# Side-chain recognition at the surface of a Bacteroidota metal-binding protein

The surface covered by the binder was rich in lysine and arginine, interspersed with asparagines and a few nonpolar and aromatic side chains. It belonged to a metal-binding protein from Bacteroidota, and an 88-residue minibinder lay against it, chiefly through its third and fourth helices.

Target sequence: MIKHIDIDDVALHQKIKQKEIVYGGNHNLKIYGTLQCKSGKRMKRENRVFFKTIEQAKKNGYRPCGHCLRADYKNWKNGLV

Starting binder: SSKRRRRIIKIIIKLIKIIKKFMKTKDYKEAKRLIKKAAKLAEKLGDDYALDNIVDMIERVVDLGEEENEPMDDLLDEILEMLEDLLD

Predicted complex (target, then binder):
Amino acid sequence: MIKHIDIDDVALHQKIKQKEIVYGGNHNLKIYGTLQCKSGKRMKRENRVFFKTIEQAKKNGYRPCGHCLRADYKNWKNGLV
Amino acid sequence: SSKRRRRIIKIIIKLIKIIKKFMKTKDYKEAKRLIKKAAKLAEKLGDDYALDNIVDMIERVVDLGEEENEPMDDLLDEILEMLEDLLD
């Protein structure tokens, strides 16, 4: 898990291109989602985190976003994770 | 219908504003009671997981505020903005 405040824009862009970062999240809300999620546009940088995989996000106690990862959220909500 | 969905969203917005007041006075039991009301309203729309997601966010923010003894105004305001976007 990489915090947005701990990485500069050049390194972030490189890690996204290399698929070392694939998902974003909010550390206060404990939600992960796609990097393109509209909810992420409002997120303060101090709350923003990044993940390589869904498994990494789940290991850190994050749940899928009900907006951009609706199918995964439905499974999580129904206990099928 | 879109009219029923908009009506329910507006009610949930009002509930969050009241939840903010309870968080400032540390009335976490009352805040959680209003979250249950919001959850029942979201259920009335059936498969609208966007509102269920919002209710889960409110629940997480209230739990975090109780744990940290903080009102969580900034996060609750972010949730209000997400709800306002659903009206547009």

Every structure and effect described here was predicted, with no input from binding experiments. Each variant was made from, and compared with, the running best. Substitutions always refer to the binder, and target residues are identified as such.

## N53D + E81F

N53D + E81F was favored by the calculation and became the running best. In helix 3, D53 turned a hydrogen bond with target R63 into a salt bridge while still bonding to the backbone of target G66. In helix 4, F81 gave up a salt bridge to target R42 but still lay against it, as aromatic rings often do with arginine. Either change could have supplied the gain.

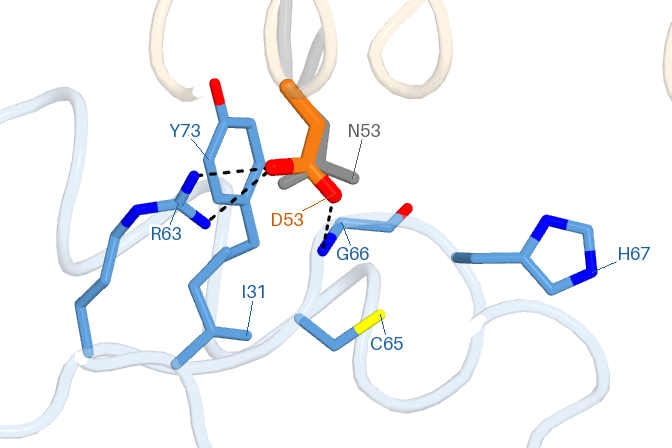
N53D near target R63, G66 and Y73, with the old side chain gray, the new one orange and target residues blue. Each close-up shows one of several predicted models, with close polar atoms joined by dashes; the text counts only contacts that most of the models share.

## A50G + D52A + E78D

A50G + D52A + E78D was strongly disfavored, yielding no reliable complex. D52 had rested on target Y73, and E78 had hydrogen-bonded to target N26 and N47. All three side chains shrank, and glycine may have loosened helix 3, but the cause was not isolated.

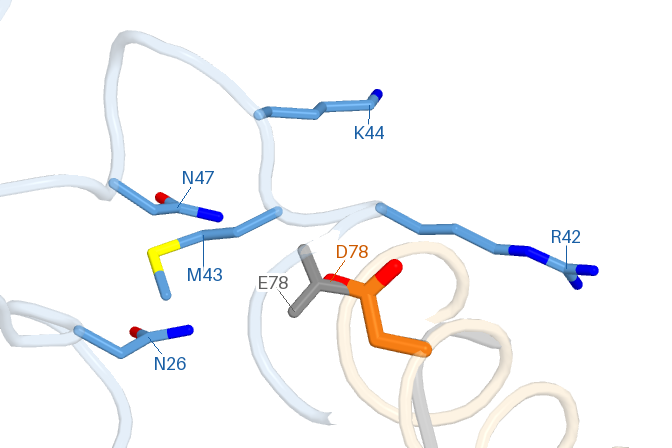
E78D beside target N26, K44 and N47.

## L64Y + E78K

L64Y + E78K was expected to hurt badly, and the binder's placement became uncertain. Tyrosine added bulk where L64 had touched target N28. Lysine, which cannot accept hydrogen bonds through its side chain, brought positive charge to an already basic region.

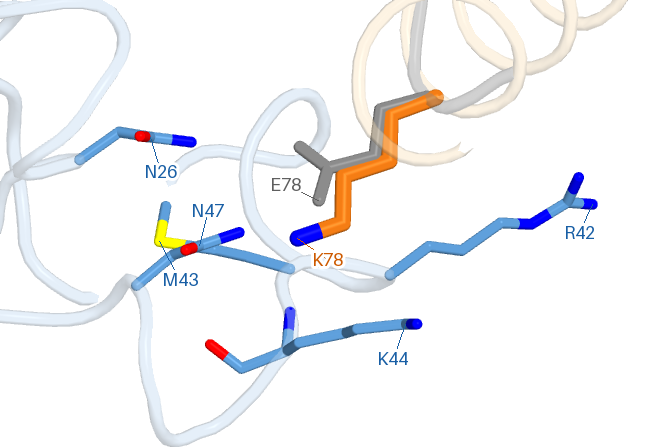
E78K among target N26, R42, K44 and N47.

## Y49F + D52H + E78I

Y49F + D52H + E78I was predicted to be deleterious. F49 lost contact with target R70, H52 kept only a backbone hydrogen bond to target Y73, and nonpolar I78 forfeited the bonds to both target asparagines. New packing around target H67 apparently did not compensate.

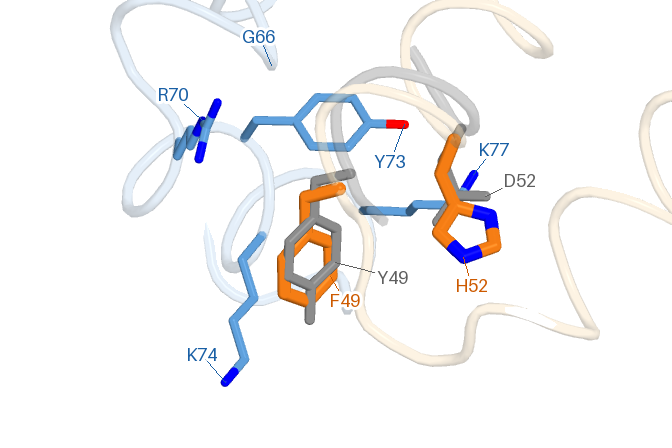
Y49F and D52H near target R70, Y73 and K74.

## F81D + M82K

The calculation heavily disfavored F81D + M82K and found no convincing arrangement. F81 had covered target R42, while M82 had grazed target L29 and S39. Charging both positions may have removed useful nonpolar surface from helix 4.

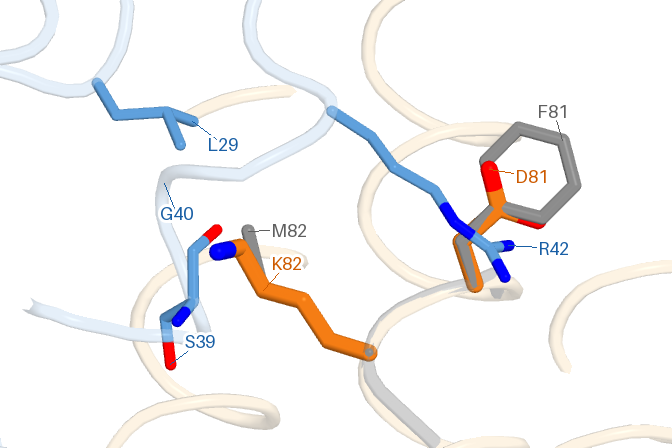
M82K and F81D with target L29, S39 and R42.

## Y49P + I54V + M57Q

Y49P + I54V + M57Q was predicted to be beneficial and was carried forward. P49 retained the tyrosine's contacts with target R70, Y73 and K74, and proline is often comfortable near the start of a helix. V54 brushed target H67, while Q57 reached target L29 as well as I31. The binder's loop residue D47 also gained a salt bridge to target K74. No single substitution could be credited.

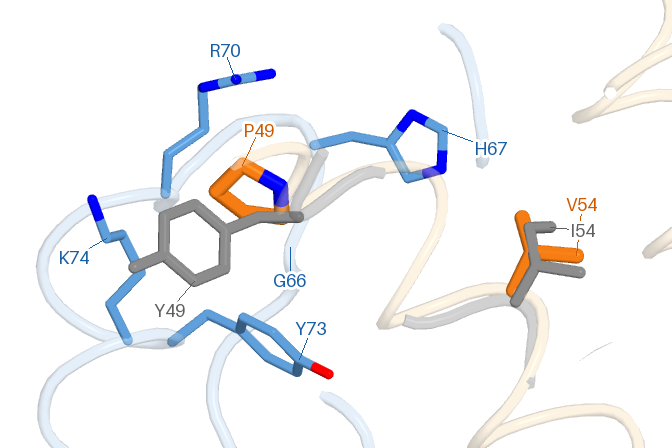
Y49P and I54V near target H67, R70, Y73 and K74.

## Q57M + F81E

Q57M + F81E, which restored two starting residues, was expected to hurt. Methionine touched the same target residues as glutamine, L29 and I31, whereas E81 scarcely reached target R42. The binder's D85 paired with that arginine instead, and its D74 lost packing against target K44. Losing the ring was a plausible cause.

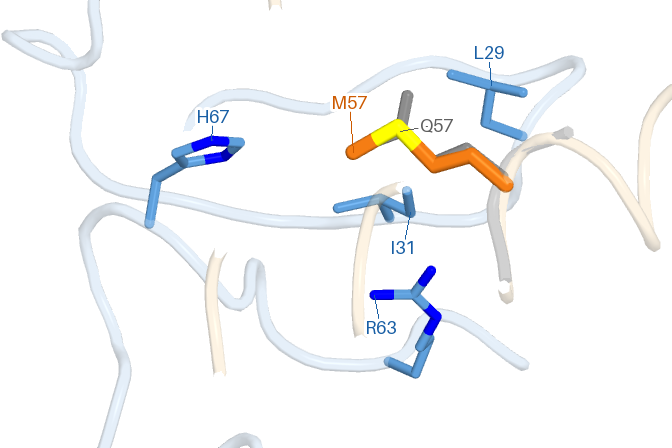
Q57M beside target L29 and I31.

## R60G + L75D

R60G + L75D was strongly disfavored, leaving no dependable binding mode. R60 had hydrogen-bonded to the backbone of target N28 and leaned on target L29, neither of which a glycine could readily replace. Aspartate also introduced charge where L75 had packed against target N28.

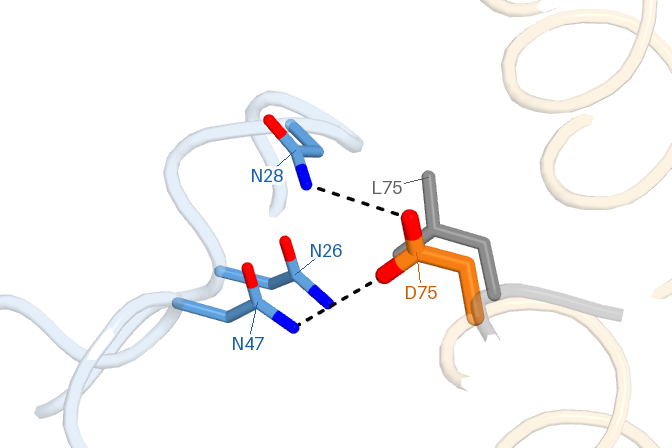
L75D near target N26, N28 and N47.

## D53T + F81W

D53T + F81W was predicted to be highly deleterious, with no well-defined complex. Threonine could not reproduce the salt bridge to target R63, and its branched side chain suits helices less well. Tryptophan may also have been too large beside target R42.

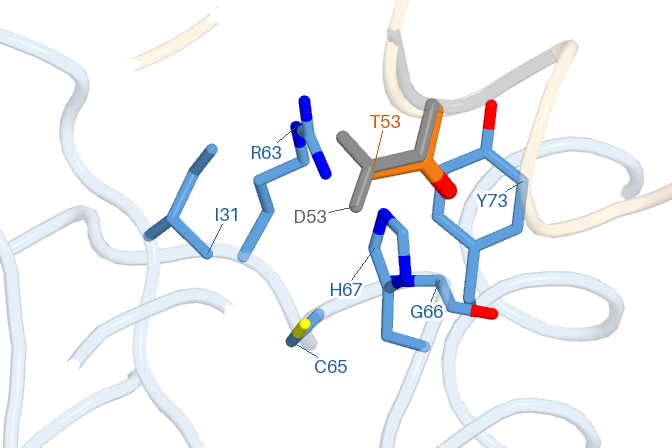
D53T facing target R63, G66 and Y73.

## D47E + D74A

For D47E + D74A, the calculation was sharply unfavorable and settled on no trustworthy placement. D47 had formed a salt bridge with target K74, and D74 with target K44. Glutamate preserved the charge, so the alanine, which removed charge and most of the packing surface, was the likelier culprit.

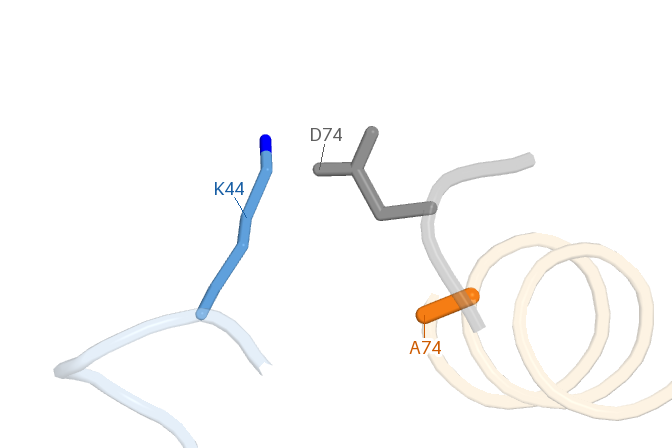
D74A opposite target K44.

## P49Y + D53N + F81E

P49Y + D53N + F81E was expected to hurt severely. These reversions removed the proline, the charge facing target R63 and the ring on target R42, and no credible complex remained. All three residues had been accommodated in the starting design, suggesting that their effects depended on the surrounding sequence.

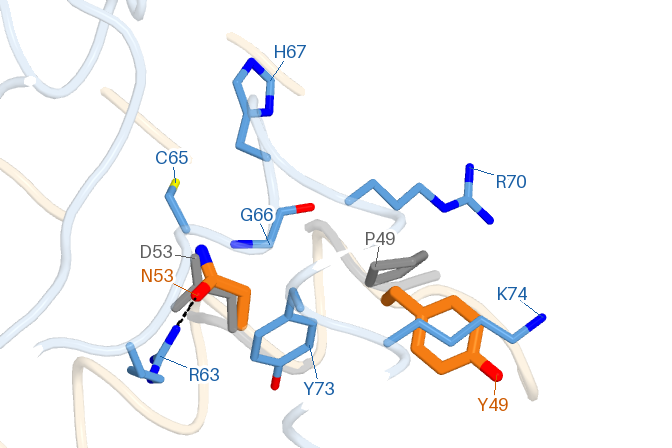
D53N and P49Y near target R63, R70, Y73 and K74.

## D53S + L75I + F81E

D53S + L75I + F81E was disfavored by a wide margin, and the binder adopted a different orientation. S53 made no lasting contact, I75 met target I31 instead of N28, and E81 left target R42 for R70 and Y73. Losing the aspartate may have helped to release the original arrangement.

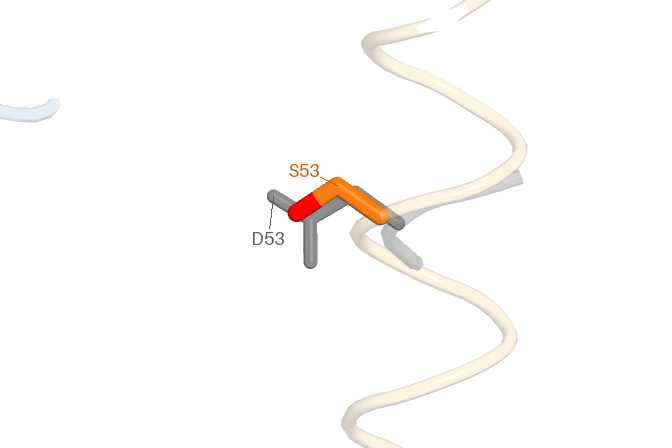
D53S, with no target residue close enough to be drawn.

## L75T + M82L

L75T + M82L was expected to help and became the running best. Leucine had merely touched target N28, but T75 hydrogen-bonded to it and packed against target L29, a good match for a side chain bearing both a hydroxyl and a methyl group. L82 kept the methionine's contacts with target S39 and H67. The binder's V61 and M72 also gained contacts, with target L29 and N28 respectively. The contacts pointed toward threonine, though it was not tested alone.

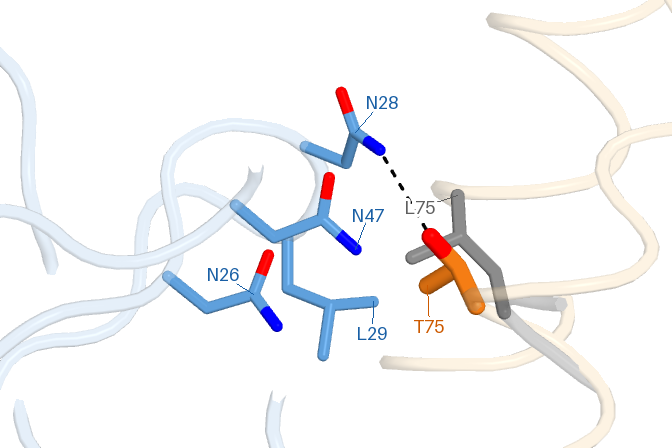
L75T among target N26, N28, L29 and N47.

## P49Y + E78Q

The calculation disfavored P49Y + E78Q. Q78 still touched target M43 but lost the hydrogen bonds to target N26, N47 and the K44 backbone, suggesting that an amide was a poor stand-in for the carboxylate. Y49 lost contact with target R70, and the salt bridge from binder D47 to target K74 disappeared.

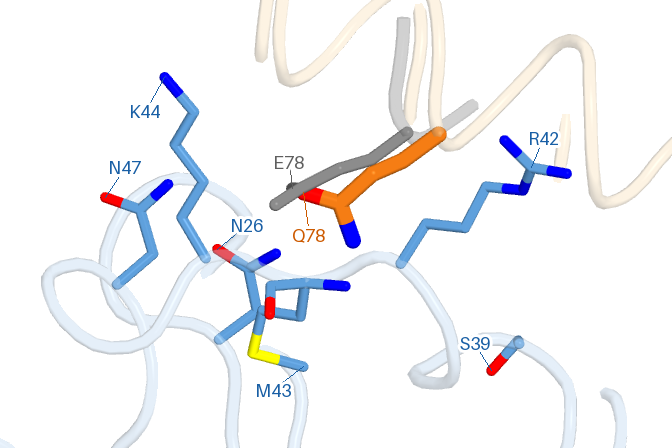
E78Q near target N26, M43, K44 and N47.

## A50P + F81E + L82D

A50P + F81E + L82D was predicted to be deleterious. P50 touched target R70 but lost the alanine's packing and backbone hydrogen bond with target H67. D82 hydrogen-bonded to target S39, yet both it and binder L86 lost contact with that histidine. E81 hardly met target R42, which paired with binder D85. Added acids evidently did not make up for the lost packing.

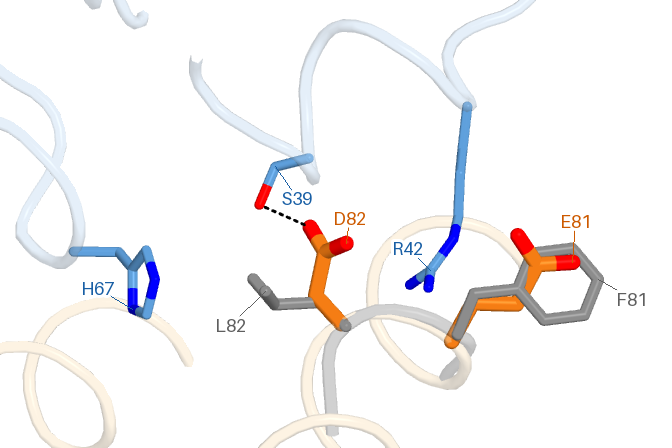
L82D and F81E with target S39, R42 and H67.

## D56N + E78S

D56N + E78S was expected to do considerable harm, and no reliable complex emerged. D56 had hydrogen-bonded to target Y73 and formed a salt bridge with target K77, which asparagine could not maintain. Serine was probably too short to span the hydrogen-bond partners of E78.

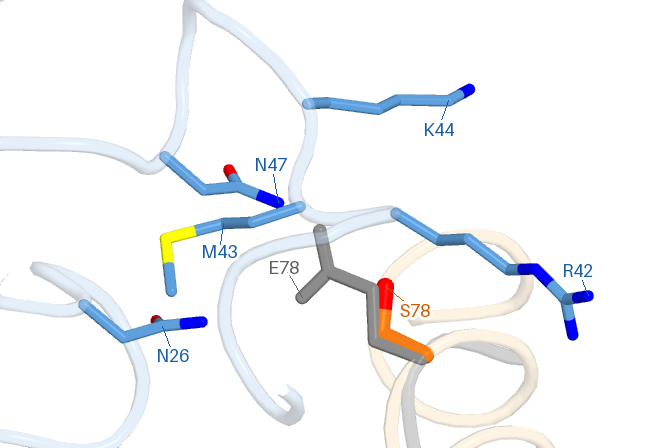
E78S near target N26, K44 and N47.

## D47E + D52E

D47E + D52E was predicted to be neutral and was not retained. E47 kept the salt bridge to target K74, and E52 kept the packing and backbone hydrogen bond with target Y73, although binder V61 lost touch with target L29. This tolerance of longer acids strengthened the earlier suspicion of D74A.

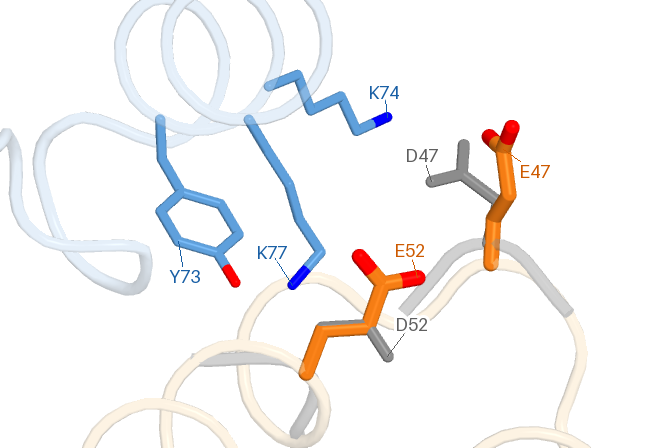
D52E and D47E beside target Y73, K74 and K77.

## D74N + E78D

D74N + E78D was neither favored nor disfavored, so the running best stood. N74 still packed against target K44 but lost a hydrogen bond to target N47, which binder T75 now engaged. D78 preserved the bonds to target N26, N47 and the K44 backbone. In this background, position 74 could do without charge, and a shorter acid sufficed at 78.

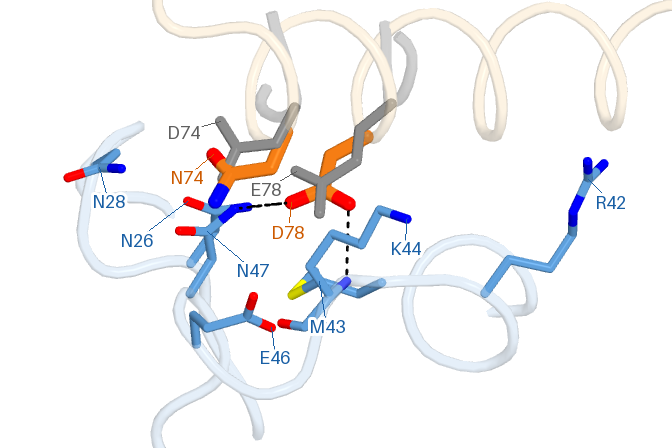
E78D and D74N near target N26, K44 and N47.

## What the target asked of a binder

The best design carried Y49P + N53D + I54V + M57Q + L75T + E81F + M82L. It was strongly favored over the start, with a confidently predicted interface.

Final binder: SSKRRRRIIKIIIKLIKIIKKFMKTKDYKEAKRLIKKAAKLAEKLGDDPALDDVVDQIERVVDLGEEENEPMDDTLDEILFLLEDLLD

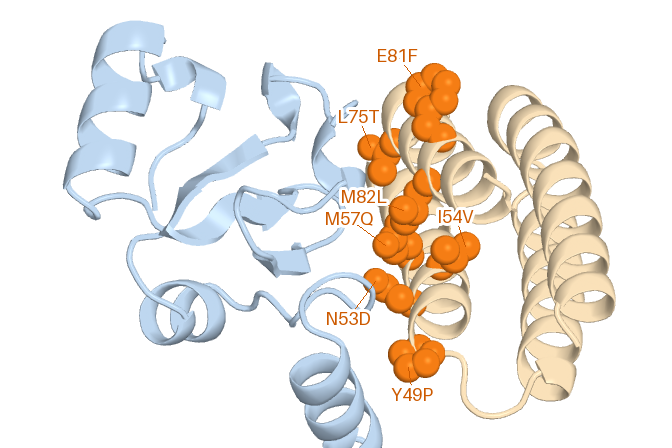
The final complex, with the target pale blue, the binder pale orange and side chains differing from the start as orange spheres.

The predictions favored acids at specific binder positions: D53 against target R63, D56 against target K77, and aspartate or glutamate at 47 against target K74. Position 78 was best served by a carboxylate bridging target N26, N47 and the K44 backbone. Either acid suited position 52 beside target Y73, and aspartate or asparagine suited 74.

Elsewhere, the favored designs relied on close fit: P49 against target R70, Y73 and K74, A50 and L82 against target H67, and F81 over target R42. Around target N28 and L29, they offered Q57, R60 and T75, combining packing with hydrogen bonds from the latter two.

The calculations argued against removing the carboxylates at 53, 56 or 78, cutting back 60 or 74, and placing charge at 75, 81 or 82, basic though the target surface was. Because every variant combined substitutions, these preferences remained inferences.